User: A proline sits in a loop beside the strands that form this site on the ATP synthase epsilon chain from Candidatus Peregrinibacteria. How does a 71-residue minibinder meet it?

Target: MLRLEITTPDRPMFEGEVDSVSLPTPQGEITILPHHIPLISIVSPGAITIRQKGSEQLLAVSRGVIEVDGKTIRVMVDTADRADELQEEAILKAKAEAEKLQREKREDREGFAEATAILERELARLHVVRRRRGGRRSVPTPGSGE

Starting binder: QDEEEEFDKVFRKMLDMAEKLYRKRKRSGDDPEEWRKFLEIFRKFLKAWRSRKITPEEAQEAFEKAIEEFQ

The predicted pose of the binder on its target:
Amino acid sequence: MLRLEITTPDRPMFEGEVDSVSLPTPQGEITILPHHIPLISIVSPGAITIRQKGSEQLLAVSRGVIEVDGKTIRVMVDTADRADELQEEAILKAKAEAEKLQREKREDREGFAEATAILERELARLHVVRRRRGGRRSVPTPGSGE
Amino acid sequence: QDEEEEFDKVFRKMLDMAEKLYRKRKRSGDDPEEWRKFLEIFRKFLKAWRSRKITPEEAQEAFEKAIEEFQ
Repeated sequence: MLRLEITTPDRPMFEGEVDSVSLPTPQGEITILPHHIPLISIVSPGAITIRQKGSEQLLAVSRGVIEVDGKTIRVMVDTADRADELQEEAILKAKAEAEKLQREKREDREGFAEATAILERELARLHVVRRRRGGRRSVPTPGSGE
Repeated sequence: QDEEEEFDKVFRKMLDMAEKLYRKRKRSGDDPEEWRKFLEIFRKFLKAWRSRKITPEEAQEAFEKAIEEFQ
């Protein structure tokens, strides 16, 4: 079993034992399993997948860092959202606003970079909410069967 | 409020430094001990902030002092 801790400046987002966790990195998605060698890396904006006893939780995250020390995985990210708290309609609206801002700030290097960061966050959120909806349909649910 | 926003700025600076150290390690060879020491400091600041044990100004000063040790 692995101990996973995911935190932001405002609050802890997840603390508990998990079977595995998958995270986006600059080199691609990685999956941490029990007995993984020590690892330090950057977390890219995207989805963190937490797997516990045959179920999955999805978090939409901005950039951050990860440290693995054999038994404990520590993740610190700028922002994190649980998939079940996200609304696709609101995300699409925020995405469109960020795209508009990006166009308006095309000649303003700092403004463009800020708009781009917002857009990346909303794209990560959109990915997560759509993956949750698609994945939910195909997941066996033994409690609902009986 | 203002303190939460000021700490967010410090947190982003810590992330920027972490990314810089990560890229430096990839380019000039492996020095994982320096990166681990930096992350330990980073975790301590985050924990202290959430416990209300430091202010954003104290975090900024401690961060600036810590990065001098890595320079």

Reply: Every structure and binding effect discussed here is computed, not measured. The binder's F7 and F11 on helix 1, and its L46 and W49 on helix 2, gather around that proline, target P9. The helices also cover the target's hydrophobic I40, I42, V65 and M76, with salt bridges to its R63 and E67.

User: What does the substitution E19V do?

Reply: It ranks worse than the start. Binder E19, on helix 1, lies against target I42, and with valine no reliable complex emerges. A short, branched side chain may reach less well and suit the helix less, though no new contacts are available to confirm that.

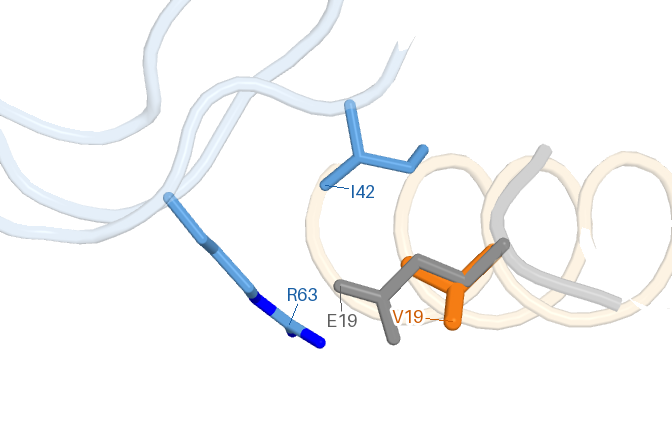
E19V is shown with the old side chain in gray, the new one in orange, and target I42 and R63 in blue. Here and below, any dashes link polar atoms that lie close in one sampled model; the description keeps to bonds found in a majority of the models.

User: And E4R?

Reply: It is predicted to be tolerated, without gain, so the starting design stays. Position 4 on helix 1 has no steady contact as glutamate, while arginine forms a salt bridge with target D10. Binder R50 meanwhile loses its hydrogen bond to target T7, which may cancel the benefit.

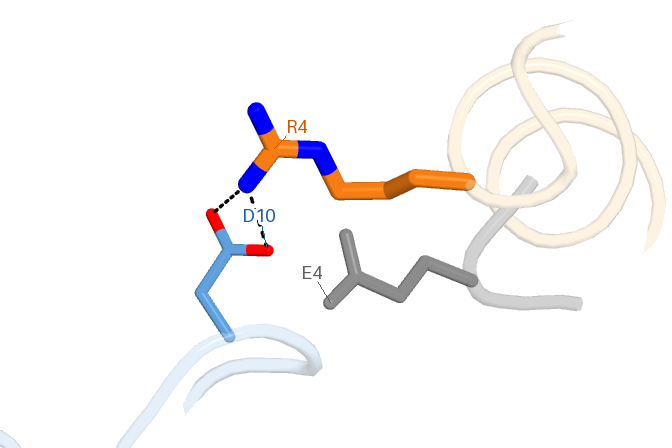
E4R is shown beside target D10.

User: How does L46A fare?

Reply: Predicted affinity decreases sharply. Binder L46, on helix 2, rests against target P9 and M76, and the alanine candidate cannot be placed with confidence. A methyl group probably leaves a hollow where leucine fills the space between loop and strand.

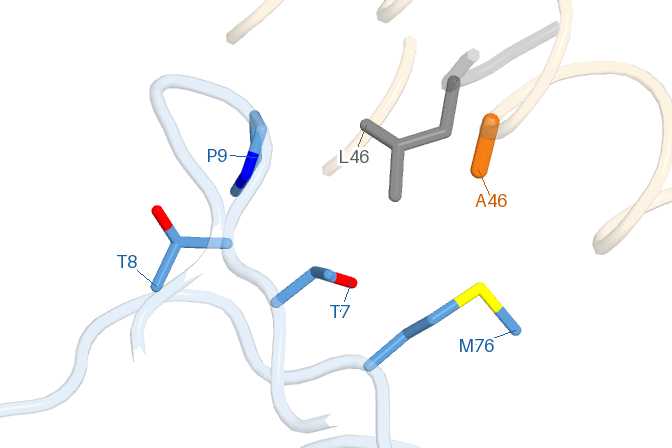
L46A appears with target T7, T8, P9 and M76.

User: What about F7R, D16E and K26G together?

Reply: They are predicted to weaken binding. On helix 1, F7 loses its contact with target P9, D16 its salt bridge to target R63, and K26 its faint brush with target Q27. None of the replacements holds a contact, even glutamate with its conserved charge. Binder F42 gains target V65, apparently too little to compensate.

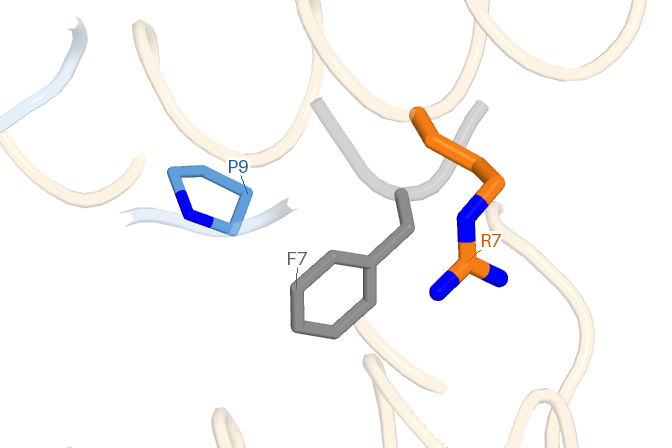
F7R is shown next to target P9.

User: And F11L, E19Q and Y22M?

Reply: This candidate ranks far worse. The original helix 1 residues cover a broad stretch: F11 meets target P9, V77 and D78, E19 meets target I42, and Y22 meets target S41 and I42. Afterwards the binder has no dependable placement. Losing the aromatic rings may remove too much surface, but the individual effects cannot be separated.

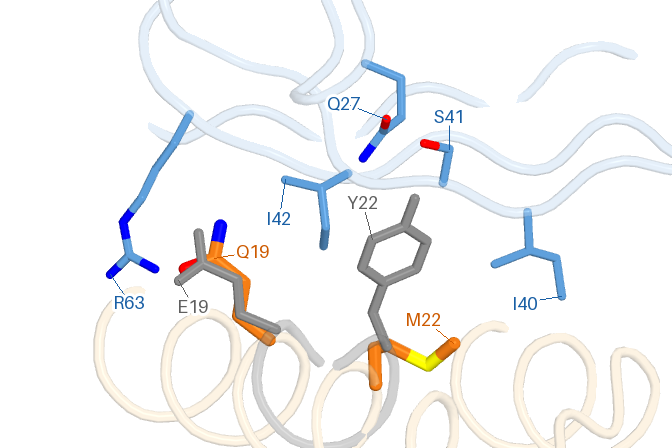
Y22M and E19Q are laid onto the earlier design's pose, near target Q27, I40, S41, I42 and R63.

User: What happens with F11Y, R36Q and R43M?

Reply: The set is predicted to be severely damaging, and the bound arrangement becomes uncertain. Binder R36 and R43, on helix 2, each pair with target E67, and neutral replacements cannot keep those salt bridges. Tyrosine also adds a hydroxyl where binder F11 meets target P9, V77 and D78. Either kind of change could contribute.

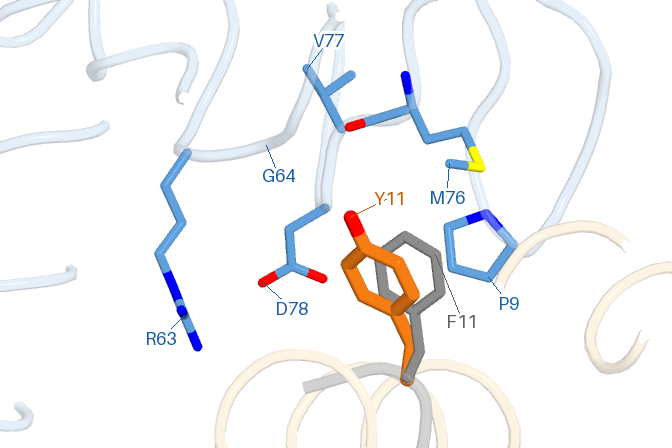
F11Y is overlaid on the earlier design's pose, among target P9, R63, G64, M76, V77 and D78.

User: What does D8K do?

Reply: Predicted affinity increases, making this the best design so far. Binder D8, on helix 1, holds a negative charge close to target D10. Lysine forms a salt bridge with that aspartate and leans against target P9, plausibly turning repulsion into attraction.

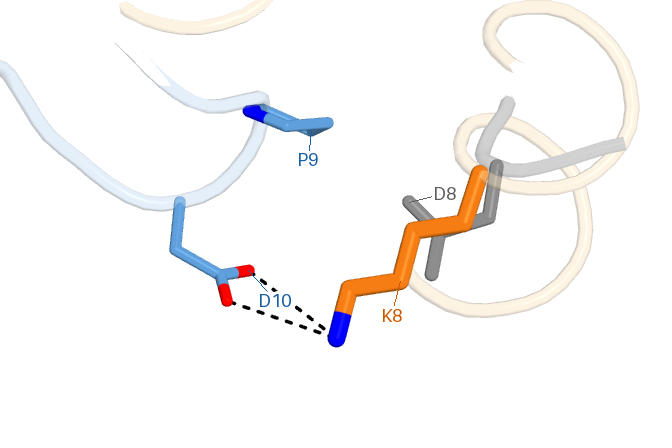
D8K is shown with target P9 and D10.

User: With K8 in place, what about E4R, M14F and F42M?

Reply: Together they are predicted to strengthen binding, and all are carried forward. Binder E4 now sits near the like charge of target D10, and arginine makes a salt bridge there instead. Binder position 14 has no steady target contact either way, while M42 on helix 2 keeps the contact with target M76. The charge reversal is a tempting explanation, but E4R alone makes no clear difference in the starting design, so credit stays with the group.

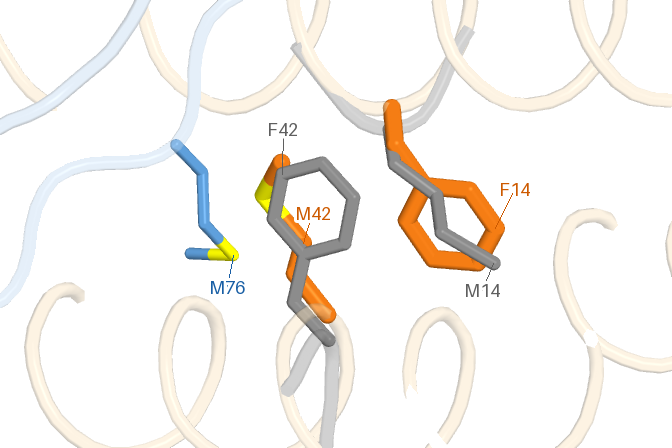
F42M and M14F appear with target M76.

User: And D16W?

Reply: It ranks worse than the best design so far. The salt bridge from binder D16 to target R63 disappears, and tryptophan finds no steady partner. Binder R12 and L15 also lose touch with that arginine, suggesting that the aspartate helps hold it against helix 1.

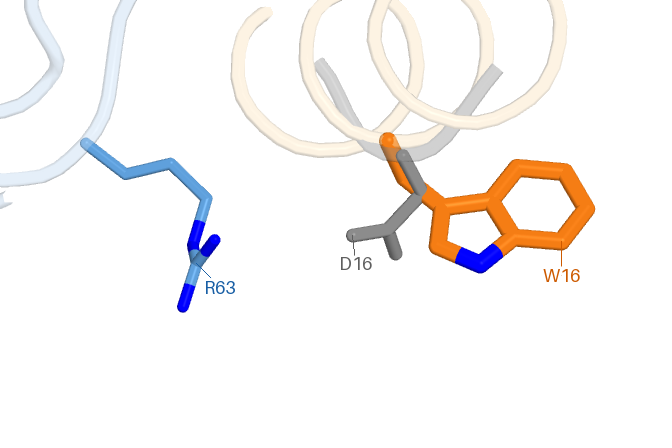
D16W is shown beside target R63.

User: How do R12S, L15F and Y22M fare?

Reply: They are predicted to diminish binding. On helix 1, serine gives up the salt bridge from R12 to target D78, though it adds a hydrogen bond to target R63. F15 extends leucine's reach to target V65, M76 and V77, and M22 keeps tyrosine's partners. However, binder K8 and W49 lose contact with target P9, so the gains on the strands may come at the loop's expense.

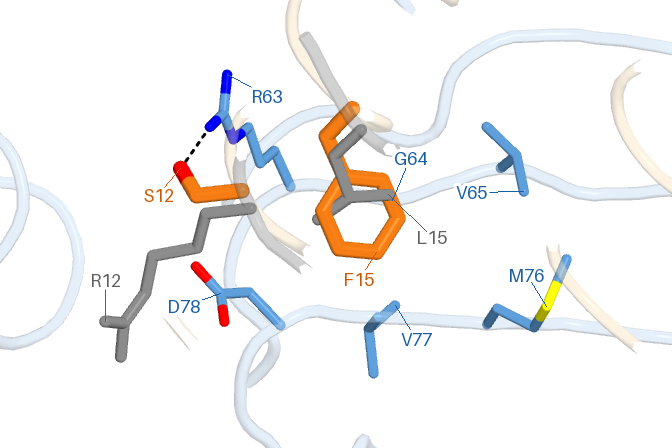
L15F and R12S are shown among target R63, G64, V65, M76, V77 and D78.

User: What about W35L?

Reply: It ranks better and becomes the best design so far. Tryptophan on helix 2 spans target I40, S41 and I42, whereas leucine touches only I40, which binder L39 now reaches too. The smaller side chain may let the helix settle more comfortably against the strand.

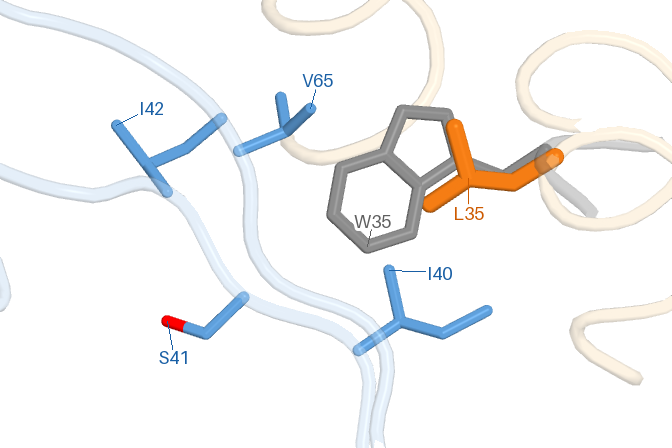
W35L appears with target I40, S41, I42 and V65.

User: And I41V?

Reply: Predicted affinity is essentially unchanged, so isoleucine stays. Neither side chain at this helix 2 position makes steady contact with the target, which probably explains why trimming it matters little.

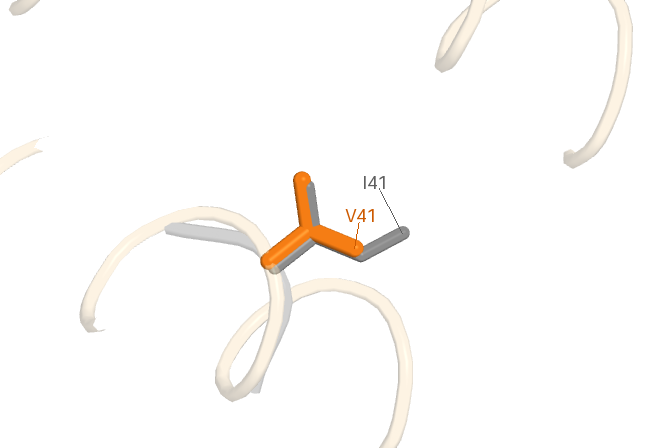
I41V is shown with no target residue close enough to draw.

User: What does F11R do?

Reply: It is predicted to weaken binding greatly. The arginine on helix 1 still touches target P9 and D78 and even forms a salt bridge with the latter. But binder K8 loses target P9 and D10, and binder R12 no longer rests against target D78. The new ion pair seemingly cannot repay the cost of placing a charge in a hydrophobic spot and disturbing its neighbors.

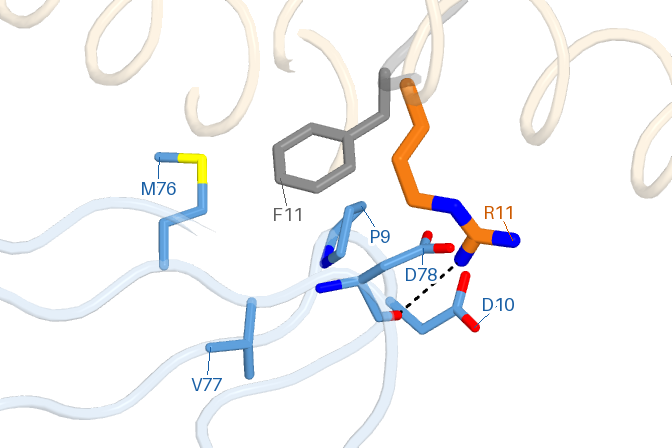
Binder F11R is shown among target P9, D10, M76, V77 and D78.

User: How about L35I, F45L and R50Q?

Reply: The combination is predicted to be advantageous and is carried forward. All lie on helix 2. I35 keeps the contact with target I40, and position 45 has no steady partner before or after. Q50 trades arginine's contacts with target R11 and P12, and its hydrogen bond to the target D10 backbone, for a bond to the backbone of target T8. Binder F11 also loses target D78. These contacts do not clearly explain the gain.

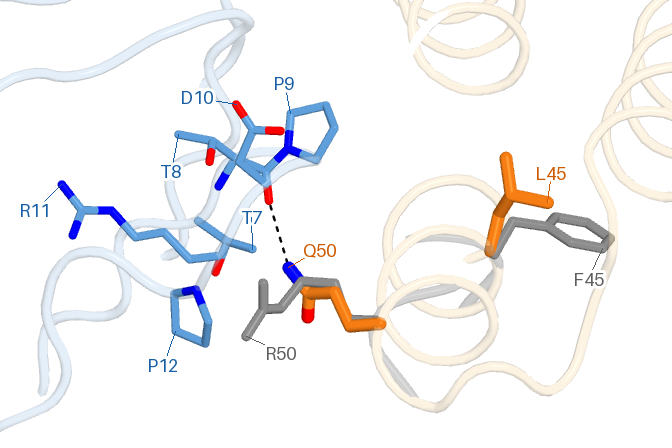
R50Q and F45L appear with the target stretch from T7 to P12.

User: And L39F?

Reply: It ranks about the same, and leucine remains. Both side chains reach from helix 2 to target I40 and V65, so this patch seems to accept a larger hydrophobic group without rewarding it.

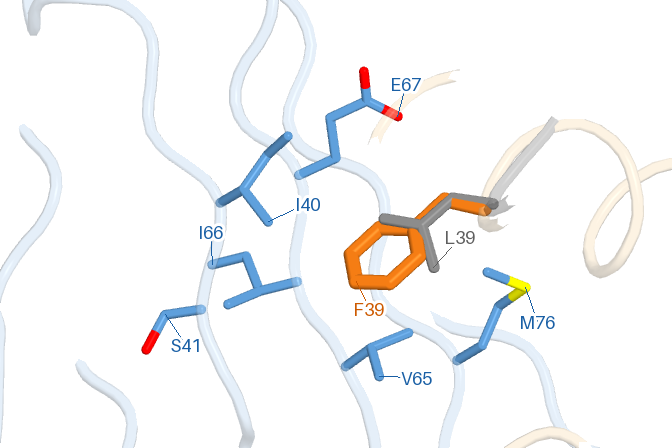
L39F is shown near target I40, S41, V65, I66, E67 and M76.

User: What happens with R4Q, L39K and L46Q?

Reply: Predicted affinity decreases steeply, and the binder shifts position. Its Q4 merely grazes target P9 and D10, losing the salt bridge. K39 keeps target I40 but exchanges V65 for E67. Q46 leaves leucine's seat against target T7, T8, P9 and M76, instead hydrogen bonding to T7 and touching target R74. Polar groups probably suit this hydrophobic center poorly, although no substitution is isolated here.

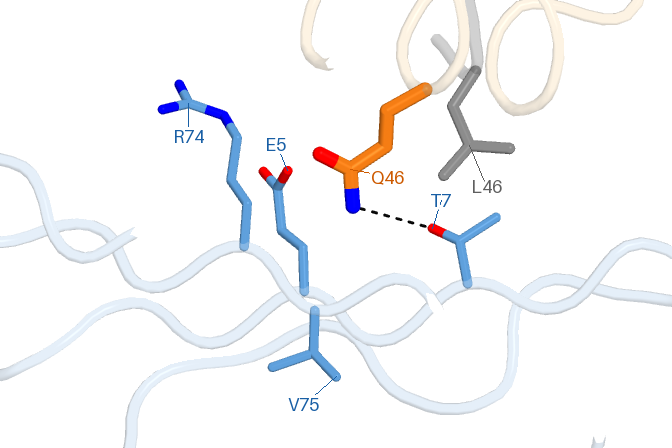
L46Q is shown with the old binder laid onto the new pose, near target E5, T7, R74 and V75.

User: What about D16Y, E19I and M42I?

Reply: This candidate ranks far worse. Binder D16 and E19 both form salt bridges with target R63 in the best design so far. Y16 has no steady contact, and I19 touches target I42 and R63 without offering a charge. Binder position 42 still meets target M76, while binder L15 loses target R63. Depriving that arginine of its acidic partners is a likely contributor.

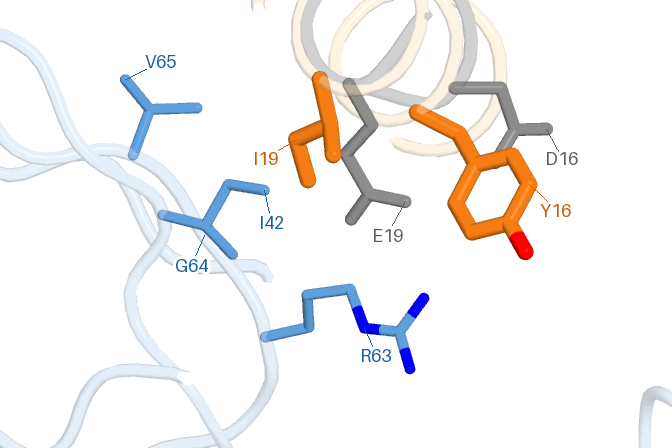
E19I and D16Y appear with target I42, R63, G64 and V65.

User: And F7E?

Reply: It is predicted to diminish binding substantially. The ring on helix 1 lies against target P9, whereas glutamate makes no lasting contact, and binder W49 loses its hydrogen bond to that proline's backbone. Binder F11 gains target M76, V77 and D78 without rescuing the result. Uncovering the proline probably hurts, and an acid near the loop bearing target D10 may add to the cost.

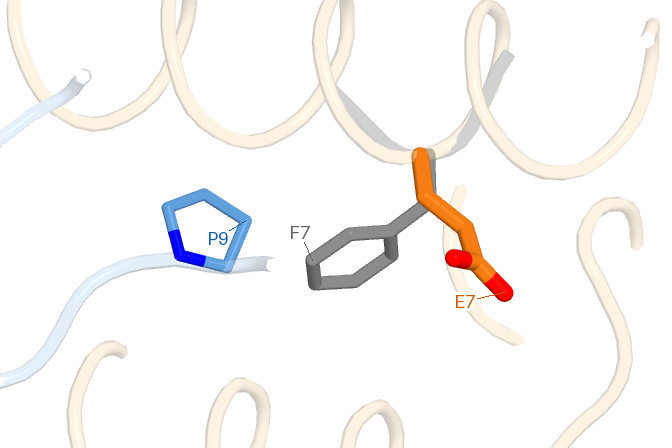
F7E is shown next to target P9.

User: Which design is best overall, and what does this target want?

Reply: The best carries E4R, D8K, M14F, W35I, F42M, F45L and R50Q. It ranks far better than the start, with a confidently predicted interface.

Final binder: QDEREEFKKVFRKFLDMAEKLYRKRKRSGDDPEEIRKFLEIMRKLLKAWQSRKITPEEAQEAFEKAIEEFQ

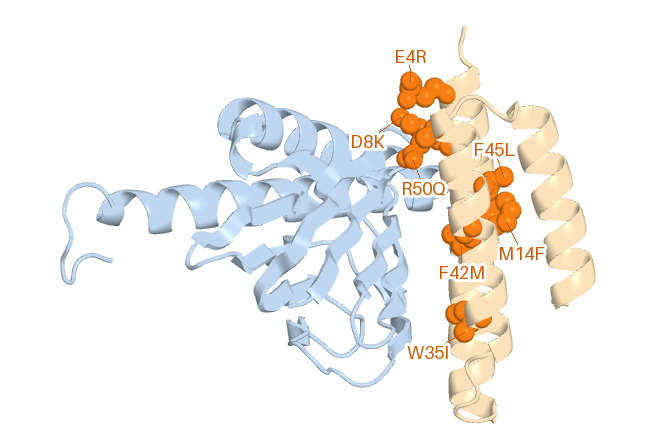
The whole final complex shows the target in pale blue and the binder in pale orange, with side chains that differ from the start as orange spheres.

The predictions favor a hydrophobic enclosure for target P9, built from binder F7, F11 and L46, with W49 hydrogen bonding to the proline's backbone. Over the target's strands, they favor keeping binder L15 and Y22, a medium aliphatic side chain at 35, and leucine or phenylalanine at 39. Binder M42 against target M76 and Q50 at the target T8 backbone are compatible, though supported only in combinations.

Around this center, they favor complementary charges: basic binder residues at 8 and possibly 4 for target D10, and acids at 16 and 19 for target R63. Binder R12 pairs with target D78, and binder R36 and R43 with target E67, though their value is inferred from grouped substitutions.

The things to avoid are shrinking binder L46, putting charged or polar side chains in the hydrophobic center, and removing the acids facing target R63. Added contacts elsewhere do not appear to compensate for loosening the hold on the proline loop.